# Design review of a nanobody against PqqD

The target was the bacterial pyrroloquinoline quinone biosynthesis protein PqqD.

Target sequence: MEPTDLKDLTFSKKEDFVTREIAGETIIVPIRKQAGDLESIYTLNELGTTIWGMIDGKTKVSKIIEAIHENYNTSRENAARDVVEFLQSLEEARLIQSSK

Starting nanobody, numbered sequentially along the chain: QVQLQESGGGLVQAGGSLRLSCTTSGRTDDIHTVSWFRQAPGEEREFVGAITRRSGRTYYADSVKGRFTISRDNAKNTFYLQMNSLKTEDTAVYYCAANTNLMYSFNAEAYDYWGQGTQVTVSS

A model of the two together, with the target as the first chain:
Amino acid sequence: MEPTDLKDLTFSKKEDFVTREIAGETIIVPIRKQAGDLESIYTLNELGTTIWGMIDGKTKVSKIIEAIHENYNTSRENAARDVVEFLQSLEEARLIQSSK
Amino acid sequence: QVQLQESGGGLVQAGGSLRLSCTTSGRTDDIHTVSWFRQAPGEEREFVGAITRRSGRTYYADSVKGRFTISRDNAKNTFYLQMNSLKTEDTAVYYCAANTNLMYSFNAEAYDYWGQGTQVTVSS
Repeated sequence: MEPTDLKDLTFSKKEDFVTREIAGETIIVPIRKQAGDLESIYTLNELGTTIWGMIDGKTKVSKIIEAIHENYNTSRENAARDVVEFLQSLEEARLIQSSK
Repeated sequence: QVQLQESGGGLVQAGGSLRLSCTTSGRTDDIHTVSWFRQAPGEEREFVGAITRRSGRTYYADSVKGRFTISRDNAKNTFYLQMNSLKTEDTAVYYCAANTNLMYSFNAEAYDYWGQGTQVTVSS
């Protein structure tokens, strides 16, 4: 997927997980698993948690990239790479879907 | 690209302490999480604990909680595993691993970069 094509997309979270934010990080647990089973969970670091909070079915990827560029000491190119790679990882893990 | 090298392994008596180091080099600003794993002969790699590079938040496997502490020195690009109250069951090769993605799990397949390991042997 080209970066330009991606920038106009929005994503929404899938519903078969529970999440908990703890100390600026997010723990994502499939509904059929418990948080104590570390092999079955995903964890988002502080930056990932920030991006995760913007995945709401309404916010375009381009706006997410700008927000990261503006709020972190990073180039727009680095912000775009981090956001795109992260969204791809979430989609591969079936945690999000595009919502056009 | 990230390189990792463990050091500090050795022989120690049960009840003793040992501190492992994981020195990182290369594109270290790309590292978001460093984790420690261990592998006993004939067994799969087992998650020991993790630390986030920027915030320093830590996670531990139940088998080591209260005994092991992970810390970091970002100025030296080095991460530490302090192992106290060691048991013979802690005998293993210890590996550090780095994840350069904002999402991680405690599964070994989630880590792209690994050190070569350092042997820890706990005698009775």

Every structure and binding effect described here was predicted by computation, not measured.

## S55K/R57W

The first variant put lysine and tryptophan into the nanobody's CDR2. The starting design had no reliable placement on PqqD, so no contacts could be assigned to S55 or R57. The modelled interaction got weaker, with no structural evidence to say why, and the starting sequence remained the working design.

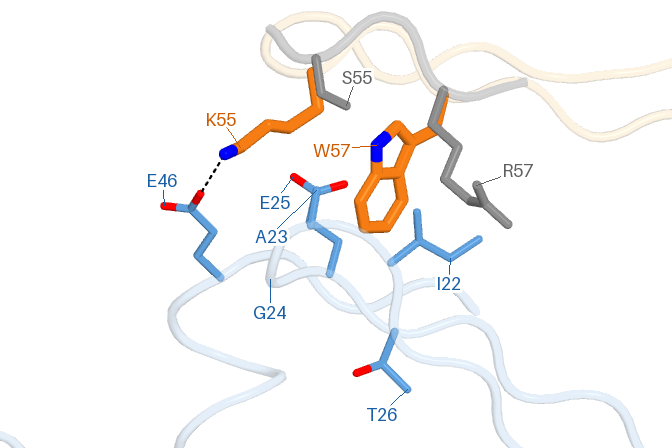
S55K/R57W near target I22, E25 and E46, with the old binder laid onto the new pose, old side chains gray, new ones orange and target residues blue. Only one of the repeated predictions is pictured each time, with dashes for its possible hydrogen bonds; the description keeps to bonds found in a majority of the models.

## M103S

In CDR3, M103, whose partners were likewise unknown, was shortened to serine. This single replacement weakened the modelled interaction. The pose stayed uncertain, but the result suggested that methionine's length or hydrophobicity was useful here.

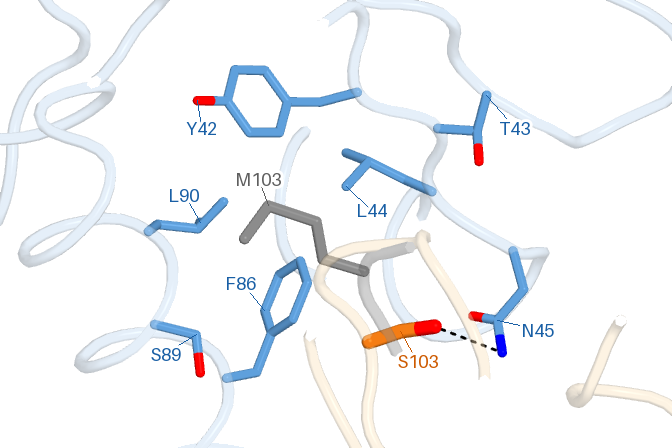
M103S beside target Y42, L44, F86 and S89.

## R54E/L102R

This variant reversed the charge of R54 in CDR2 and introduced a charge at L102 in CDR3, neither of which had defined contacts. The modelled interaction came out weaker. No dependable pose emerged, and the two effects could not be separated.

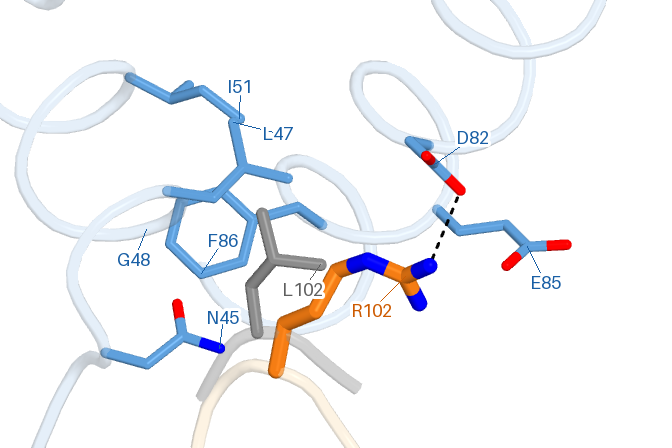
L102R among target N45, L47, D82 and F86.

## S105M

The small, polar S105 in CDR3, also without known partners, became a longer, hydrophobic methionine. A weaker modelled interaction followed. Serine was preferred, though the unsettled pose offered no reason.

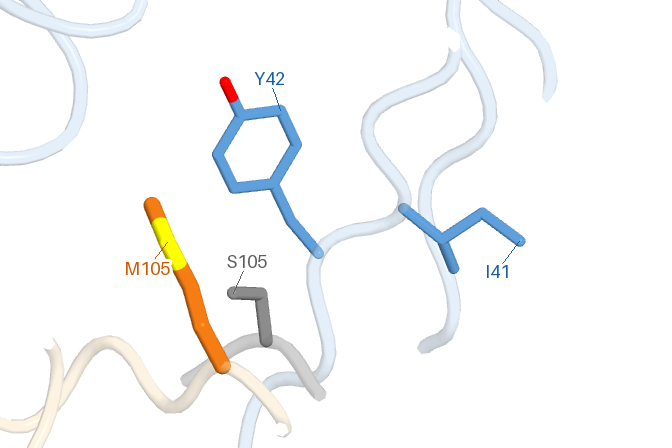
S105M next to target I41 and Y42.

## L102H/F106I

Two hydrophobic CDR3 residues with unresolved contacts changed together, L102 to histidine and F106 to isoleucine. The modelled interaction weakened. The nanobody still could not be placed with confidence, leaving the cause open.

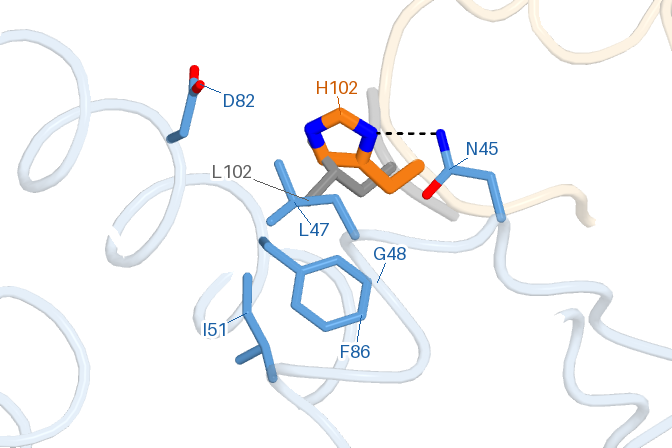
L102H with target N45, L47, I51 and F86.

## H32S/F106Q

The rings of H32 in CDR1 and F106 in CDR3, neither with established partners, gave way to serine and glutamine. The pair made the modelled interaction weaker. Either ring might have mattered, but there were no trustworthy contacts to consult.

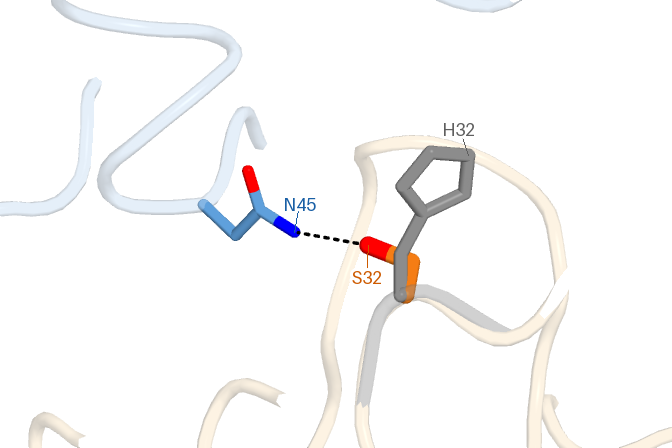
H32S near target N45, with the old binder superimposed on the new pose.

## R57Y/F106W

Tyrosine replaced R57 in CDR2 and tryptophan replaced F106 in CDR3, again with the original contacts unknown. The modelled interaction was essentially unchanged, and the pose remained doubtful. Both aromatics may have been tolerated, or their effects may have cancelled. The starting sequence was retained.

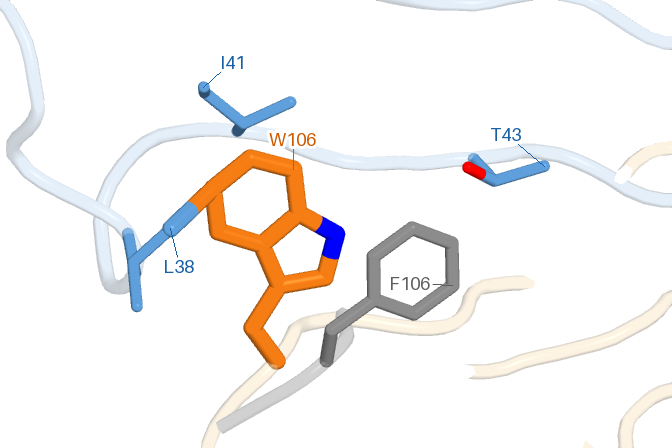
F106W beside target L38, I41 and T43.

## S55T/Y104N

This variant added a methyl group at S55 in CDR2 and exchanged the bulky Y104 in CDR3 for asparagine. Neither old residue had assignable contacts. The modelled interaction got much stronger, and the variant became the working design.

The nanobody now had a well-defined pose. Its T55 hydrogen-bonded to target E25 and rested against it, while N104 formed a backbone-to-backbone hydrogen bond with target T43. Because that bond does not involve the side chain, asparagine may have helped indirectly, by removing bulk or favoring a loop shape that let the backbones meet. The gain could not be divided between the two replacements.

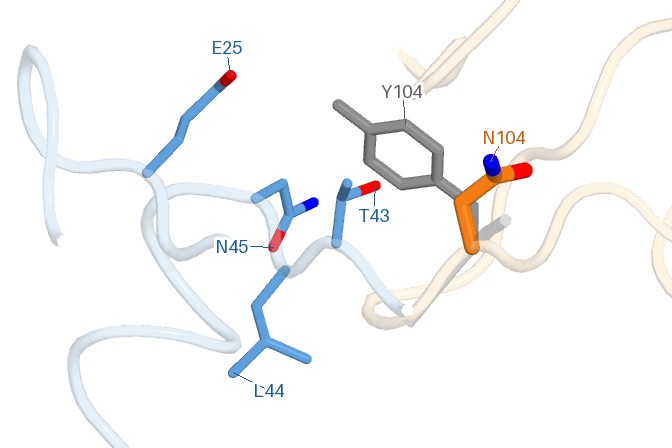
Y104N with target E25, T43, L44 and N45.

## R54K/L102G

Lysine replaced R54, which formed a salt bridge with target E46. Glycine replaced L102, which shared a backbone hydrogen bond with target N45 and lay against N45, L47, G48 and F86. The modelled interaction weakened sharply.

K54 kept the salt bridge and G102 kept the backbone bond, but the packing at 102 vanished. Lost hydrophobic burial, perhaps with added loop flexibility, was the likelier cause, although lysine may have contributed.

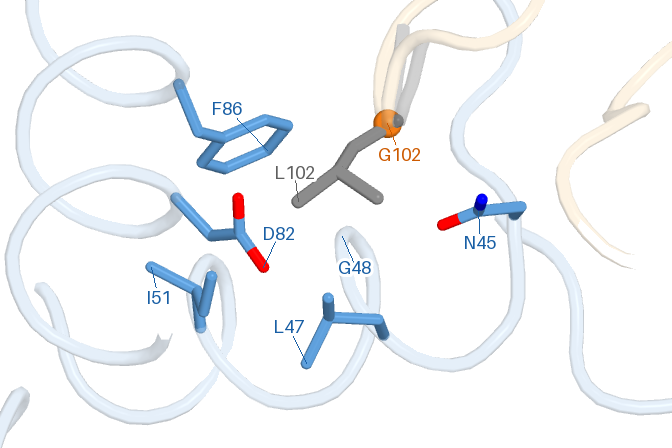
L102G amid target N45, L47, G48 and F86.

## M103I/S105T

Two beta-branched residues entered CDR3. Isoleucine replaced M103, which touched target Y42, L44, F86, S89 and L90, and threonine replaced S105, which touched target Y42. The result was a weaker modelled interaction.

T105 still met Y42, and I103 retained Y42, L44 and F86 but lost S89 and L90. The shorter isoleucine probably could not reach as far across that target helix, though a cost from threonine could not be excluded.

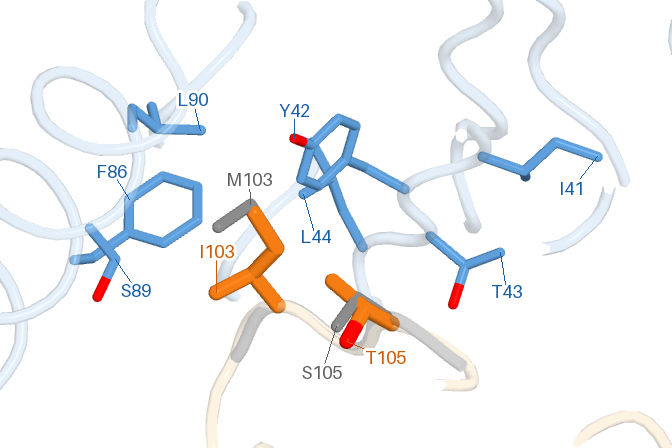
M103I/S105T against target Y42, L44, F86, S89 and L90.

## F106L/N107L

Leucine replaced both F106, which sat against target L38 and I41, and N107, which only grazed target E39. The modelled interaction became far weaker, and the pose was no longer reliable. Leucine may have covered the hydrophobic pair less well than a ring, or been a poor neighbor for the acidic E39.

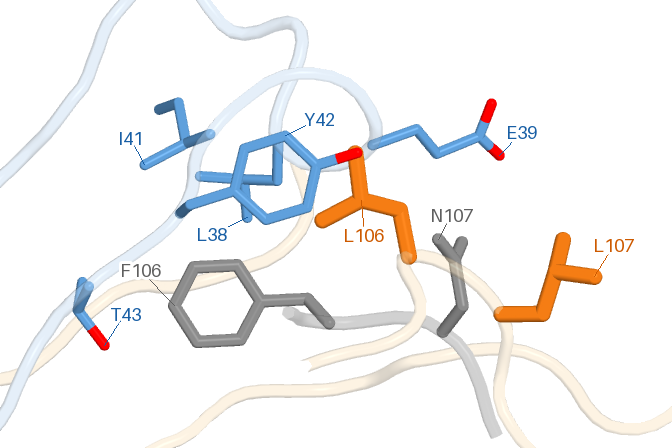
F106L/N107L laid onto the earlier design's pose, near target L38, E39 and I41.

## H32L/M103W

H32, which contacted target L44 and N45 and hydrogen-bonded to the N45 backbone, became leucine. M103, lodged among target Y42, L44, F86, S89 and L90, became tryptophan. Together they greatly weakened the modelled interaction.

The nanobody adopted a different pose, with L32 against target E92 and A93 and W103 just brushing target F86. Tryptophan was plausibly too bulky for methionine's site, but losing the histidine contacts could also have driven the shift.

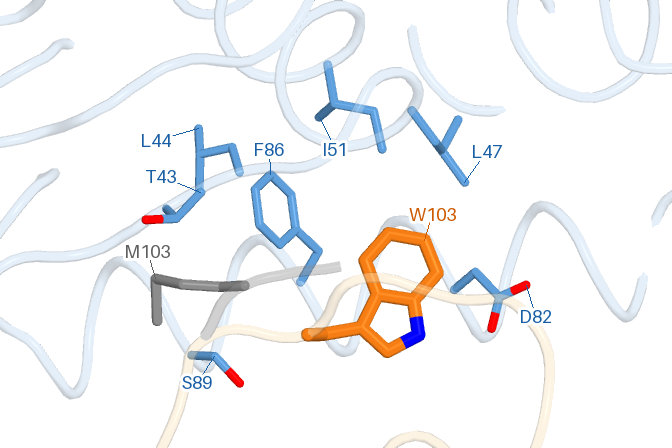
M103W near target L44, L47, F86 and S89.

## R57G/M103Q

Glycine removed the R57 side chain, which lay across target I22 and I27, and glutamine replaced M103 in its largely hydrophobic site around target L44 and F86. The modelled interaction was much weaker, with no credible placement. Glutamine is close to methionine in length, so its polarity was one possible cause. Uncovering the two target isoleucines was another.

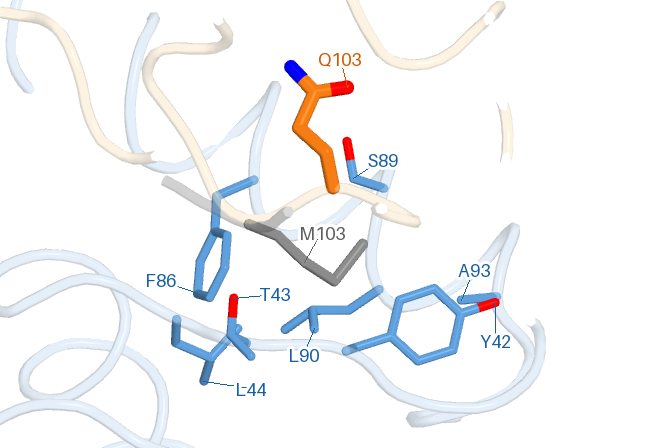
M103Q superimposed on the earlier design's pose, among target Y42, L44, F86 and L90.

## L102Y/F106I

Tyrosine took the place of L102, which touched target N45, L47, G48 and F86, while isoleucine replaced F106 at target L38 and I41. The modelled interaction weakened greatly, and the pose became uncertain. Crowding at 102 or loss of the ring at 106 could each explain this, since F106I was never tested alone.

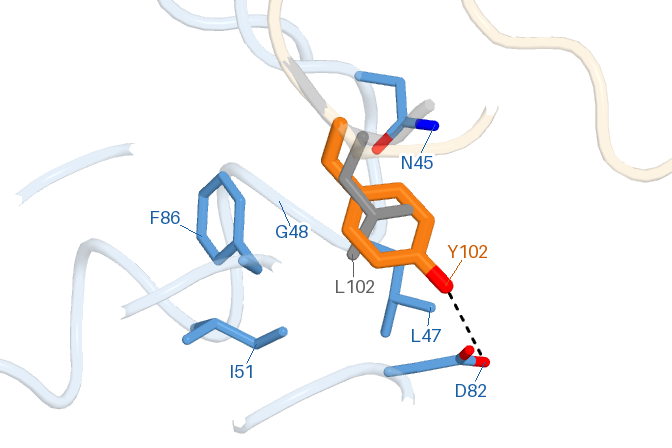
L102Y beside target L47, I51, D82 and F86.

## R54S/N104Y

Serine replaced R54, the salt-bridge partner of target E46, and N104, whose backbone paired with target T43, reverted to tyrosine. A far weaker modelled interaction resulted, and the defined pose disappeared even though T55 remained. This fitted the idea that asparagine at 104 helped seat the loop, but the simultaneous loss of the charge at 54 prevented a firm conclusion.

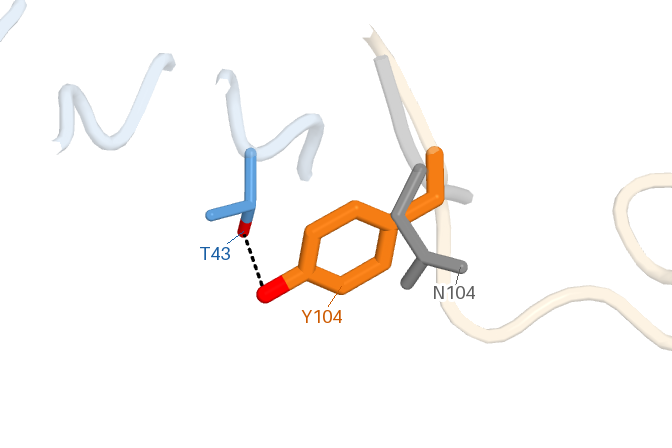
N104Y next to target T43.

## L102M/N107R

Methionine replaced L102, which rested on target N45, L47, G48 and F86, and arginine replaced N107, which scarcely reached target E39. The modelled interaction grew stronger, and both replacements joined S55T/Y104N in the working design.

M102 preserved leucine's packing and backbone bond while extending to target I51 and D82. R107 packed against target E39, and elsewhere the nanobody's R54 gained a salt bridge with target E25. A flexible chain reaching farther between two target helices and a positive charge near an acidic residue were both plausible benefits, but neither was isolated.

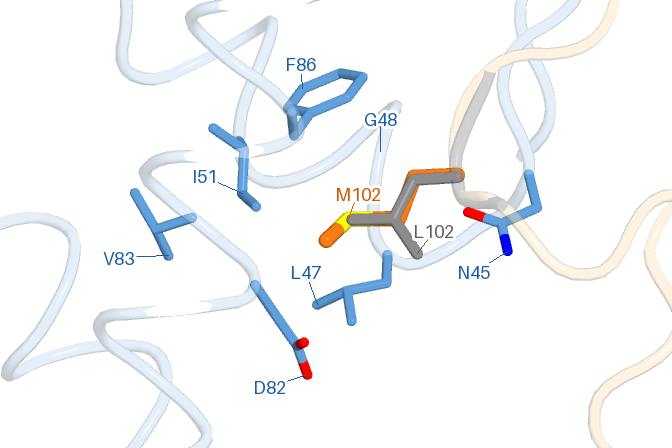
L102M among target N45, L47, I51, D82 and F86.

## H32F

Phenylalanine replaced H32 in CDR1, which in the working design now lay against target T43, L44 and N45. This strengthened the modelled interaction, and the replacement was kept.

F32 touched the same three residues, so new partners did not explain the gain. A slightly larger, less polar ring may have fitted that surface better or been easier to bury.

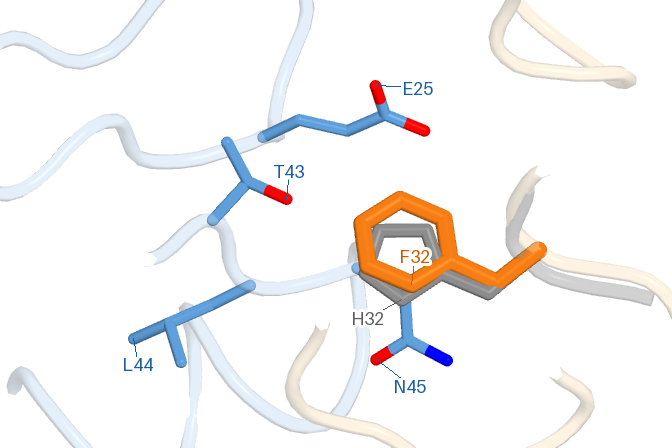
H32F with target E25, T43, L44 and N45.

## H32F/S55T/L102M/Y104N/N107R

The best design overall combined these five replacements. Its modelled interaction was far stronger than that of the starting nanobody, and its interface was predicted with confidence.

Final sequence: QVQLQESGGGLVQAGGSLRLSCTTSGRTDDIFTVSWFRQAPGEEREFVGAITRRTGRTYYADSVKGRFTISRDNAKNTFYLQMNSLKTEDTAVYYCAANTNMMNSFRAEAYDYWGQGTQVTVSS

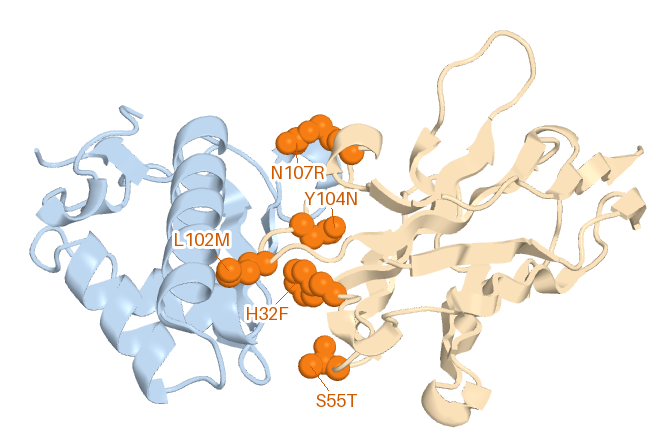
The whole final complex, with the target pale blue, the nanobody pale orange and side chains that differ from the start as orange spheres.

## What the predictions favored against PqqD

CDR3 carried most of the interface. The backbones of nanobody M102 and N104 paired with target N45 and T43, and the predictions favored asparagine over tyrosine at 104, although that exchange was never made alone. They also favored long, unbranched, hydrophobic side chains at 102 and 103. Both methionines met target F86, with M102 also reaching L47, I51 and D82, and M103 covering Y42, L44 and S89.

Farther along the loop, the preferred design had a small serine at 105 against target Y42 and an aromatic ring at 106 on target L38 and I41. The nanobody's framework F47 also touched L38. Arginine at 107 hydrogen-bonded to target Y42 and the E39 backbone.

In CDR1, phenylalanine at 32 was the only gain traced to a single replacement. In CDR2, T55 hydrogen-bonded to target E25 and R57 lay on target I27. Nanobody R54 ended with a hydrogen bond to the backbone of target A23, so its earlier salt bridges did not appear to be fixed requirements.

The predictions argued most directly against serine at 103 and methionine at 105. On the less certain evidence of paired replacements, they also disfavored glycine, arginine or rings at 102, branched, polar or oversized residues at 103, nonaromatic residues at 106, and cutting back the arginines at 54 and 57.